The target is a lysozyme inhibitor LprI family protein from Sphingomonadaceae, possibly a single domain of it: MSRRAHVMLVVLVGTFVEPAMGGGVMSPYATERQLRQCLARPANASTAAQVECQAAAGKAYDRRMNLAYAALLRRLSGPAAEKLRVAQRAWLRFRNANSEAGRALFATRQGTIYSPIFAAGQIATVRDRAIVLETQLRILAVDD

The starting binder is a nanobody, numbered sequentially along its chain: EVQLVESGGGLVQAGGSLRLSCVASGIDFFGGPTAWYRQPPGNERDWVATISFFSPEEADSVKGRFTVSRDNAKNTLYLQMNSLEPEDTATYYCWDQGESIWGQGTLVTVSS

Folding the sequences together gives this model.
Amino acid sequence: MSRRAHVMLVVLVGTFVEPAMGGGVMSPYATERQLRQCLARPANASTAAQVECQAAAGKAYDRRMNLAYAALLRRLSGPAAEKLRVAQRAWLRFRNANSEAGRALFATRQGTIYSPIFAAGQIATVRDRAIVLETQLRILAVDD
Amino acid sequence: EVQLVESGGGLVQAGGSLRLSCVASGIDFFGGPTAWYRQPPGNERDWVATISFFSPEEADSVKGRFTVSRDNAKNTLYLQMNSLEPEDTATYYCWDQGESIWGQGTLVTVSS
Repeated sequence: MSRRAHVMLVVLVGTFVEPAMGGGVMSPYATERQLRQCLARPANASTAAQVECQAAAGKAYDRRMNLAYAALLRRLSGPAAEKLRVAQRAWLRFRNANSEAGRALFATRQGTIYSPIFAAGQIATVRDRAIVLETQLRILAVDD
Repeated sequence: EVQLVESGGGLVQAGGSLRLSCVASGIDFFGGPTAWYRQPPGNERDWVATISFFSPEEADSVKGRFTVSRDNAKNTLYLQMNSLEPEDTATYYCWDQGESIWGQGTLVTVSS
């Protein structure tokens, strides 16, 4: 009961249309291509430069996920939009718990290789979510 | 009840500084993407800064002047605004992705 009232209040207060971050749905491979190109540059051979390549991809997937989520909410009706909000909240809780568990695990290890492995896993989790949401957005566009 | 409450707005001279706060209640606010937006008088709401999973990101128009940060223990999102310009005059809103909610906003007025 009260959740519905709070959601409607939030919608009335906070449903300003956000500026578009670019045209429609992007190719799911563009960010990964840019990452591969960054990693392959001879100037980026060091571990520190490799981590920076990964961080840039992470930022891009983060932005893609947020844009796809917002776009889905704009296209969905009340009941379907609410199910998407529930799914995103559950995914956020999972991702955070998984990140904490991974951080705790790698804190038991010594060596420089574990930090890049942990970072890559964190990026992959967000990448996978972005691609799922973008796929859902493309599915909605099929019937246009 | 889930709420976001912004504070710290006010009147400031150009070149001045303000620090905005957004306190979340009813949730663990800071396990996901959180952001600051602003709505200048008579205009659409514009993105200002996000703190999310990998690193903070600020809009080009405020990069170098504004810094977003988060204190998970206090369930609080911050926006440090330095070198304020009259163009920064707006109502500033806090946003949380997990709950898809906005705060009620805090007004910042920058006088020349």

Every structure and outcome here comes from a prediction, and no binding was measured.

## Mutant 1: S100E

S100E weakens the modelled interaction relative to the starting design. Ser100, in the binder's CDR3, only grazes the target's Tyr69, Leu73 and Arg85. Glutamate could in principle pair with that arginine, but the mutant has no reliable pose, so contacts cannot explain the result. The starting design remains the running best.

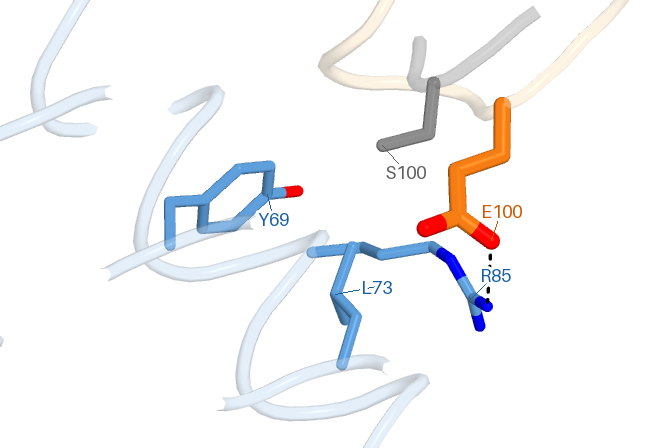
S100E near the target's Tyr69, Leu73 and Arg85, with the old side chain gray, the new one orange and target residues blue. These views use one predicted model apiece and draw its polar contacts as dashes; a bond that most other predictions lack is treated as absent in the text.

## Mutant 2: F54L+S55F

With F54L+S55F, the modelled interaction becomes far weaker. In CDR2, Phe54 rests against the target's Gly58, Asp62, Gln122, Ile123 and Val126, while Ser55 just brushes its Lys59. The mutant cannot be placed with confidence. Leucine may cover too little of the patch, or the new ring at 55 may crowd it; neither substitution is kept.

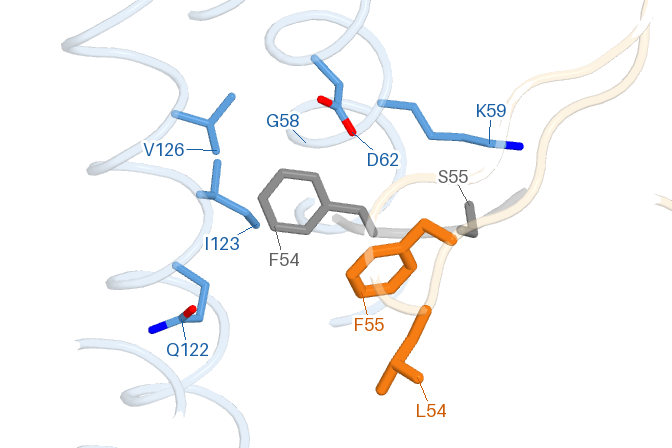
F54L+S55F laid onto the earlier pose, with the target's Gly58, Lys59, Asp62, Gln122, Ile123 and Val126.

## Mutant 3: S52Y+G98I

S52Y+G98I leaves the modelled interaction about level. In CDR2, Tyr52 leans on the target's Asp62 but lacks the serine's hydrogen bond to it. In CDR3, where glycine made little contact, Ile98 sits against the target's Gln88, Arg89 and Leu92, and its backbone hydrogen-bonds to Tyr69. The pose shifts, and the binder's Gln97 trades its hydrogen bonds for one to the backbone of the target's Asn66. Gains and losses may cancel, and the running best is unchanged.

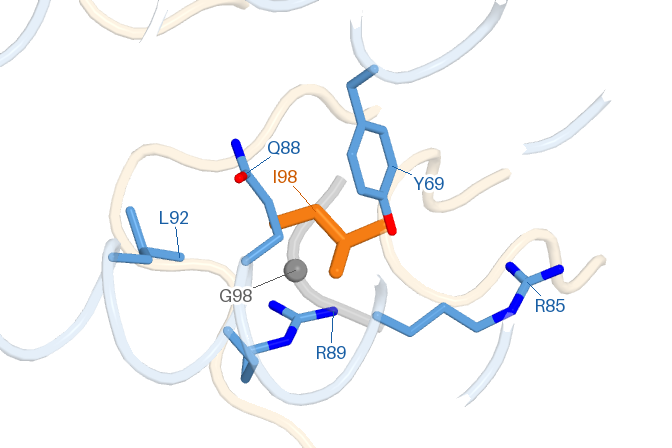
G98I with the target's Tyr69, Arg85, Gln88, Arg89 and Leu92.

## Mutant 4: F30E+G98T

F30E+G98T strengthens the modelled interaction. Phe30 in CDR1 had no stable contact, whereas Glu30 lies against the target's Leu92, forms a salt bridge with Arg93 and bonds through its backbone to Asn96. Thr98, like isoleucine, makes a backbone hydrogen bond to the target's Tyr69 and meets Gln88 and Leu92.

As the pose moves, the binder's Phe53 loses its hold on the target's Asp62 and Val126. An acid plausibly suits this arginine-rich surface, and threonine fills space that glycine left open, but their contributions cannot be separated. Both enter the running best.

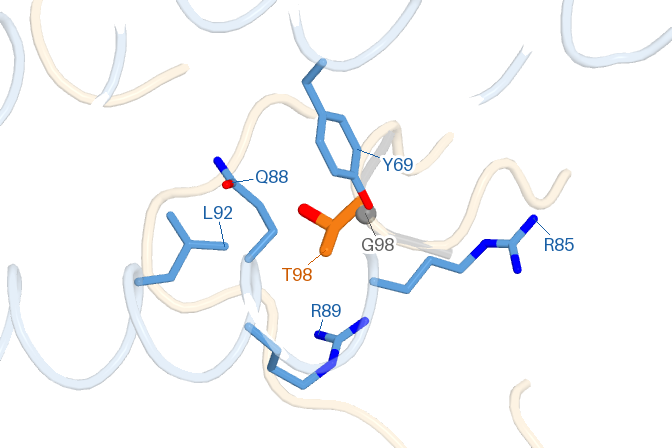
G98T, with the old binder laid onto the new pose, beside the target's Tyr69, Gln88, Arg89 and Leu92.

## Mutant 5: F53P+E99L

The modelled interaction weakens with F53P+E99L. Phe53 in CDR2 touched the target's Trp91, Leu92 and Arg95, and proline retains only Arg95. In CDR3, Leu99 cannot reproduce the glutamate's salt bridge to the target's Arg89 and hardly reaches it. The lost charge pair is a plausible cause, though proline may also constrain its loop. The pair is dropped.

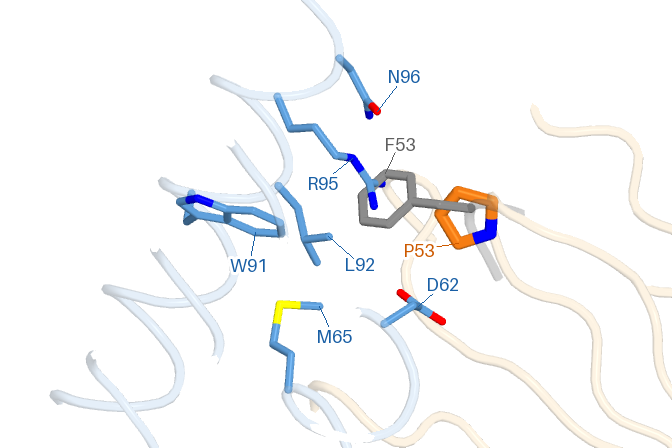
F53P with the target's Asp62, Met65, Trp91, Leu92 and Arg95.

## Mutant 6: F53A+E99D

F53A+E99D makes the modelled interaction stronger. Ala53 gives up the ring's packing and only skims the target's Asp62 and Arg95, while Asp99 preserves the salt bridge to Arg89. In the shifted pose, the binder's Glu30 gains a backbone hydrogen bond to the target's Arg95, though its Glu57 loses a salt bridge to Lys59.

The ring at 53 is evidently dispensable here. The contrast with F53P+E99L suggests that charge at 99 matters, without isolating it. This mutant becomes the running best.

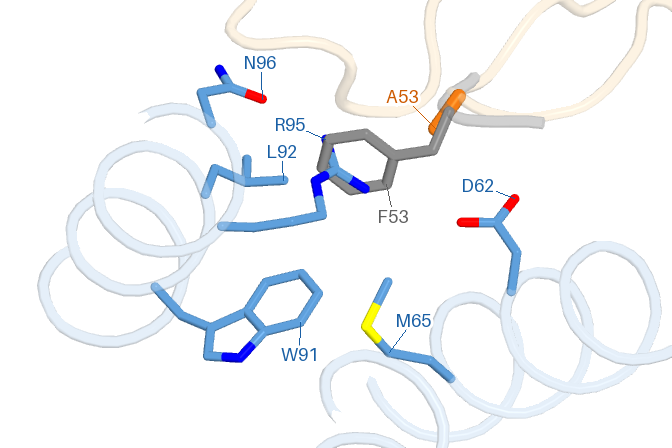
F53A with the target's Asp62, Met65, Trp91, Leu92 and Arg95.

## Mutant 7: D28Y+T98K

D28Y+T98K gives a much weaker modelled interaction. In the running best, the backbone of Asp28 in CDR1 hydrogen-bonds to the target's Arg89, and Thr98 nestles against that same arginine. No dependable pose emerges for the mutant. Removing an acid and adding a lysine near Arg89 could be electrostatically unfavorable, but this is inference, and neither change is retained.

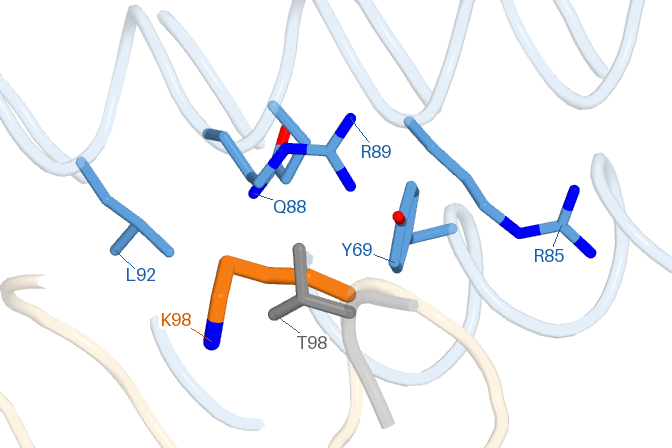
T98K with the target's Tyr69, Arg85, Gln88, Arg89 and Leu92.

## Mutant 8: E30Y+D99A

For E30Y+D99A, the modelled interaction is far weaker. Tyr30 keeps a backbone hydrogen bond to the target's Arg95 and rests on Asn96, but loses the glutamate's hydrogen bonding to Asn96 and its packing with Leu92 and Arg93. Ala99 forfeits the salt bridge to the target's Arg89. The binder's Asp28, Phe29 and Asp96 also lose their bonds to that arginine as the pose moves, suggesting that this network holds together as a unit. The running best stands.

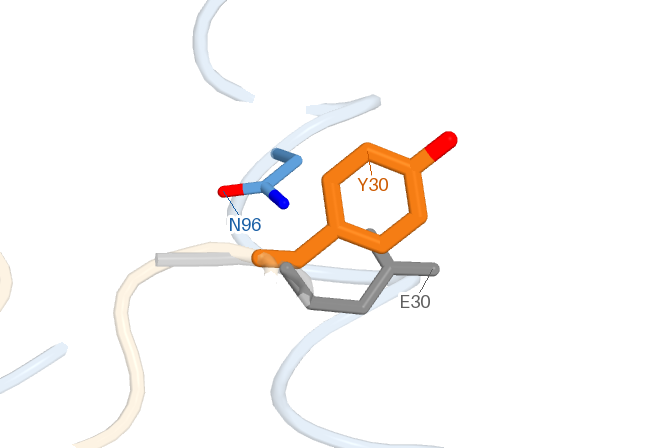
E30Y, with the old binder laid onto the new pose, beside the target's Asn96.

## Mutant 9: D28W+A53Y

D28W+A53Y has little effect on the modelled interaction. Trp28 finds no lasting contact and lacks the aspartate's backbone bond to the target's Arg89, while Tyr53 settles against Arg95, which alanine scarcely reached. Either the changes offset each other or neither matters much. An aromatic at 28 can therefore be tolerated, but the pair is not carried forward.

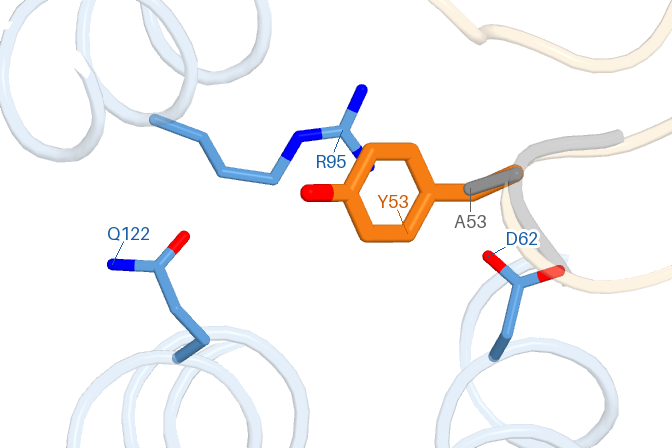
A53Y, with the old binder laid onto the new pose, beside the target's Asp62, Arg95 and Gln122.

## Mutant 10: A53D+Q97W

A53D+Q97W weakens the modelled interaction. Asp53 gains a salt bridge to the target's Arg95. In CDR3, Trp97 contacts the target's Phe16, Tyr69 and Ala70 but loses the glutamine's hydrogen bond to the Asn66 backbone. That polar anchor may be worth more than added bulk, or Asp53 may sit uncomfortably near the target's Asp62. Both substitutions are discarded.

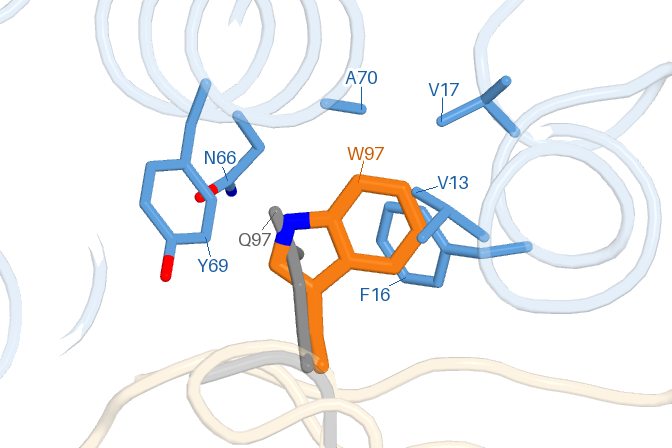
Q97W, with the old binder laid onto the new pose, beside the target's Phe16, Asn66, Tyr69 and Ala70.

## Mutant 11: F54L+D96L

Under F54L+D96L, the modelled interaction gets weaker. Leu54 still meets the target's Gly58, Lys59 and Asp62 but falls short of Ile123 and Val126, the hydrophobic end of the patch. In CDR3, Leu96 makes no consistent contact where aspartate formed a salt bridge with the target's Arg89. Either loss could be responsible, although F54L has now appeared in two weaker mutants. The running best keeps Phe54 and Asp96.

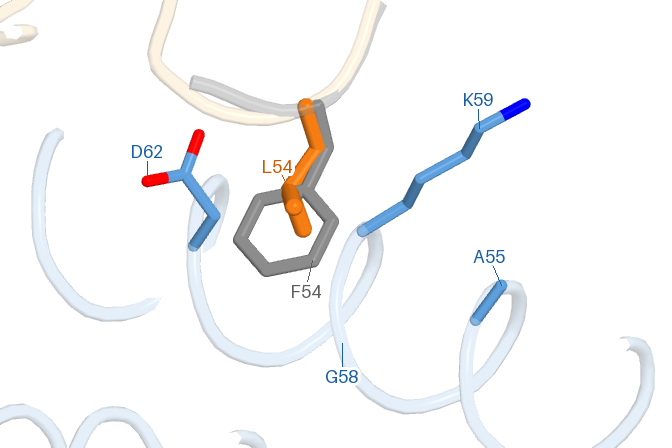
F54L, with the old binder laid onto the new pose, beside the target's Ala55, Gly58, Lys59 and Asp62.

## Mutant 12: S52V

S52V alone yields a weaker modelled interaction. Valine has no hydroxyl to offer the target's Asp62 and makes only glancing contact with it. The pose shifts, and the binder's Gln97 comes away from the target's Tyr69. Losing the hydrogen bond is the likely cost; Tyr52 lost it too, but packed against Asp62 and came with G98I, which may have compensated. Ser52 stays.

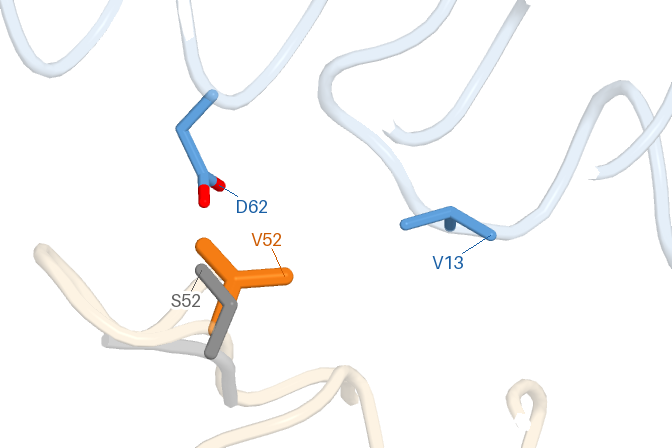
S52V, with the old binder laid onto the new pose, beside the target's Val13 and Asp62.

## Mutant 13: G32S+S100E

The modelled interaction grows stronger with G32S+S100E. Ser32 in CDR1 stays at the fringe of the interface, as glycine did. Glu100 forms a salt bridge with the target's Arg85 and lays its side chain against Leu73, both of which serine only brushed. In the new pose, the binder's Trp95 reaches the target's Val11, while its Glu30 moves from Leu92 and Arg93 toward Asn96.

S100E alone weakened the starting design, so any benefit from it appears to depend on Ser32 or the substitutions accumulated since. The pair joins the running best.

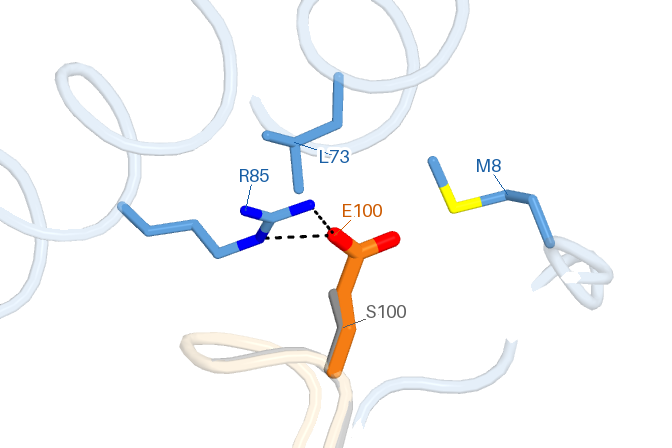
S100E, with the old binder laid onto the new pose, beside the target's Met8, Leu73 and Arg85.

## Mutant 14: I27V+E100N

I27V+E100N leads to a weaker modelled interaction. Val27 in CDR1 touches the target's Arg89 as isoleucine did. The shorter, neutral Asn100 loses both the Arg85 salt bridge and the Leu73 contact, and the binder's Trp95 leaves the target's Val11. This points to position 100, though the valine is not tested separately. The running best is retained.

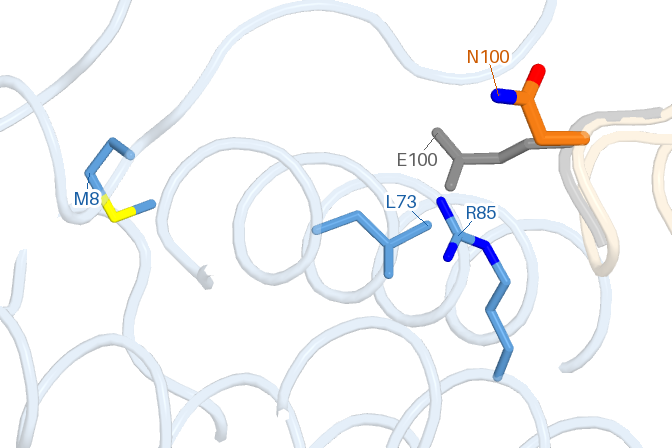
E100N with the target's Met8, Leu73 and Arg85.

## Mutant 15: I27M+S32R

With I27M+S32R, the modelled interaction stays roughly the same. Met27 gives up the contact with the target's Arg89, while Arg32 reaches across to Leu92. The binder's Asp28 and Asp96 also lose their bonds to Arg89, although Asp99 is not seen to lose its own. The contacts do not explain why these losses cost so little. Neither substitution is adopted.

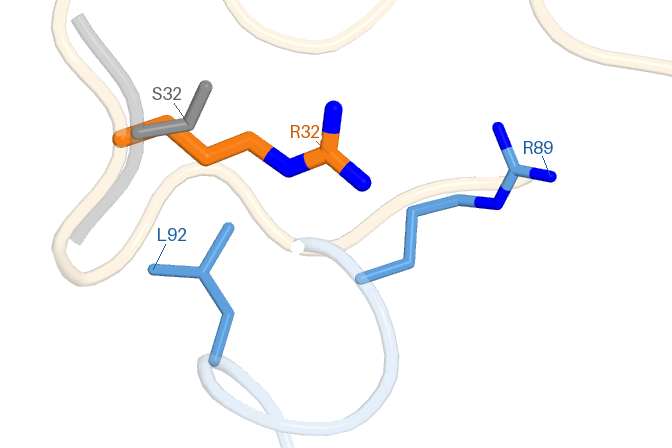
S32R with the target's Arg89 and Leu92.

## Mutant 16: P56I

P56I strengthens the modelled interaction and becomes the running best. Neither proline nor isoleucine at this CDR2 position makes steady contact with the target, so direct contacts do not account for the gain. The pose shifts, and removing proline's backbone constraint may let the neighboring binder residues settle more favorably.

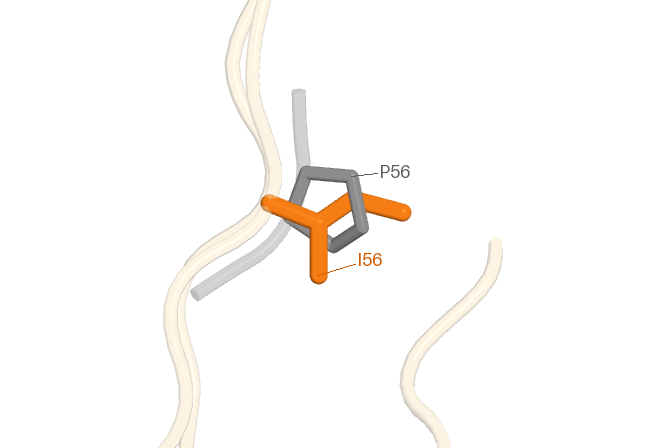
P56I, with no target residue close enough to be drawn.

## What the target wants

The best design overall carries F30E+G32S+F53A+P56I+G98T+E99D+S100E. Its interface is predicted with confidence, and its modelled interaction is far stronger than that of the starting design.

Its sequence is: EVQLVESGGGLVQAGGSLRLSCVASGIDFEGSPTAWYRQPPGNERDWVATISAFSIEEADSVKGRFTVSRDNAKNTLYLQMNSLEPEDTATYYCWDQTDEIWGQGTLVTVSS

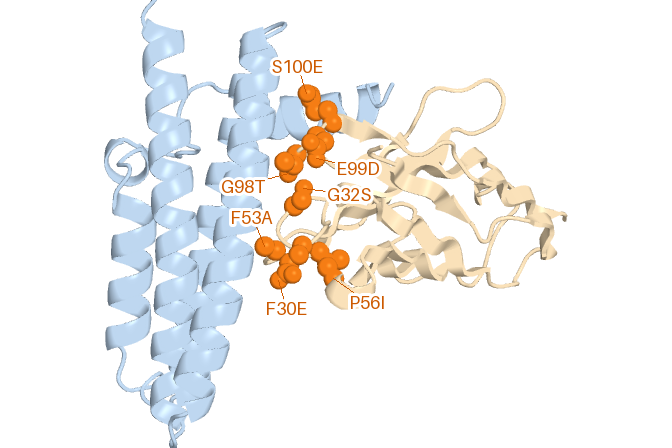
The final complex, with the target pale blue, the binder pale orange and side chains that differ from the start as orange spheres.

The predictions favor an acidic CDR3 facing the target's arginines. The binder's Asp96 and Asp99 pair with Arg89, and Glu100 pairs with Arg85 once the rest of the design supports it. Between them, Gln97 hydrogen-bonds to the backbone of the target's Asn66, and a compact, uncharged residue such as Thr98 fits against Gln88, Arg89 and Leu92. In CDR1, glutamate is favored at 30, beside the target's Asn96.

In CDR2, the predictions favor a small hydrogen-bond donor at 52 for the target's Asp62, phenylalanine at 54 to span from Gly58 to Ile123, and isoleucine over proline at 56. The binder's Glu57 pairs with the target's Arg63, though it was never varied. Binder positions 27, 28, 32 and 53 appear more forgiving.

The changes to avoid are valine at 52, leucine at 54, tryptophan at 97, lysine at 98 and loss of the acids at 30, 96, 99 or 100. All but the valine were tested only alongside another substitution, so those warnings are less certain.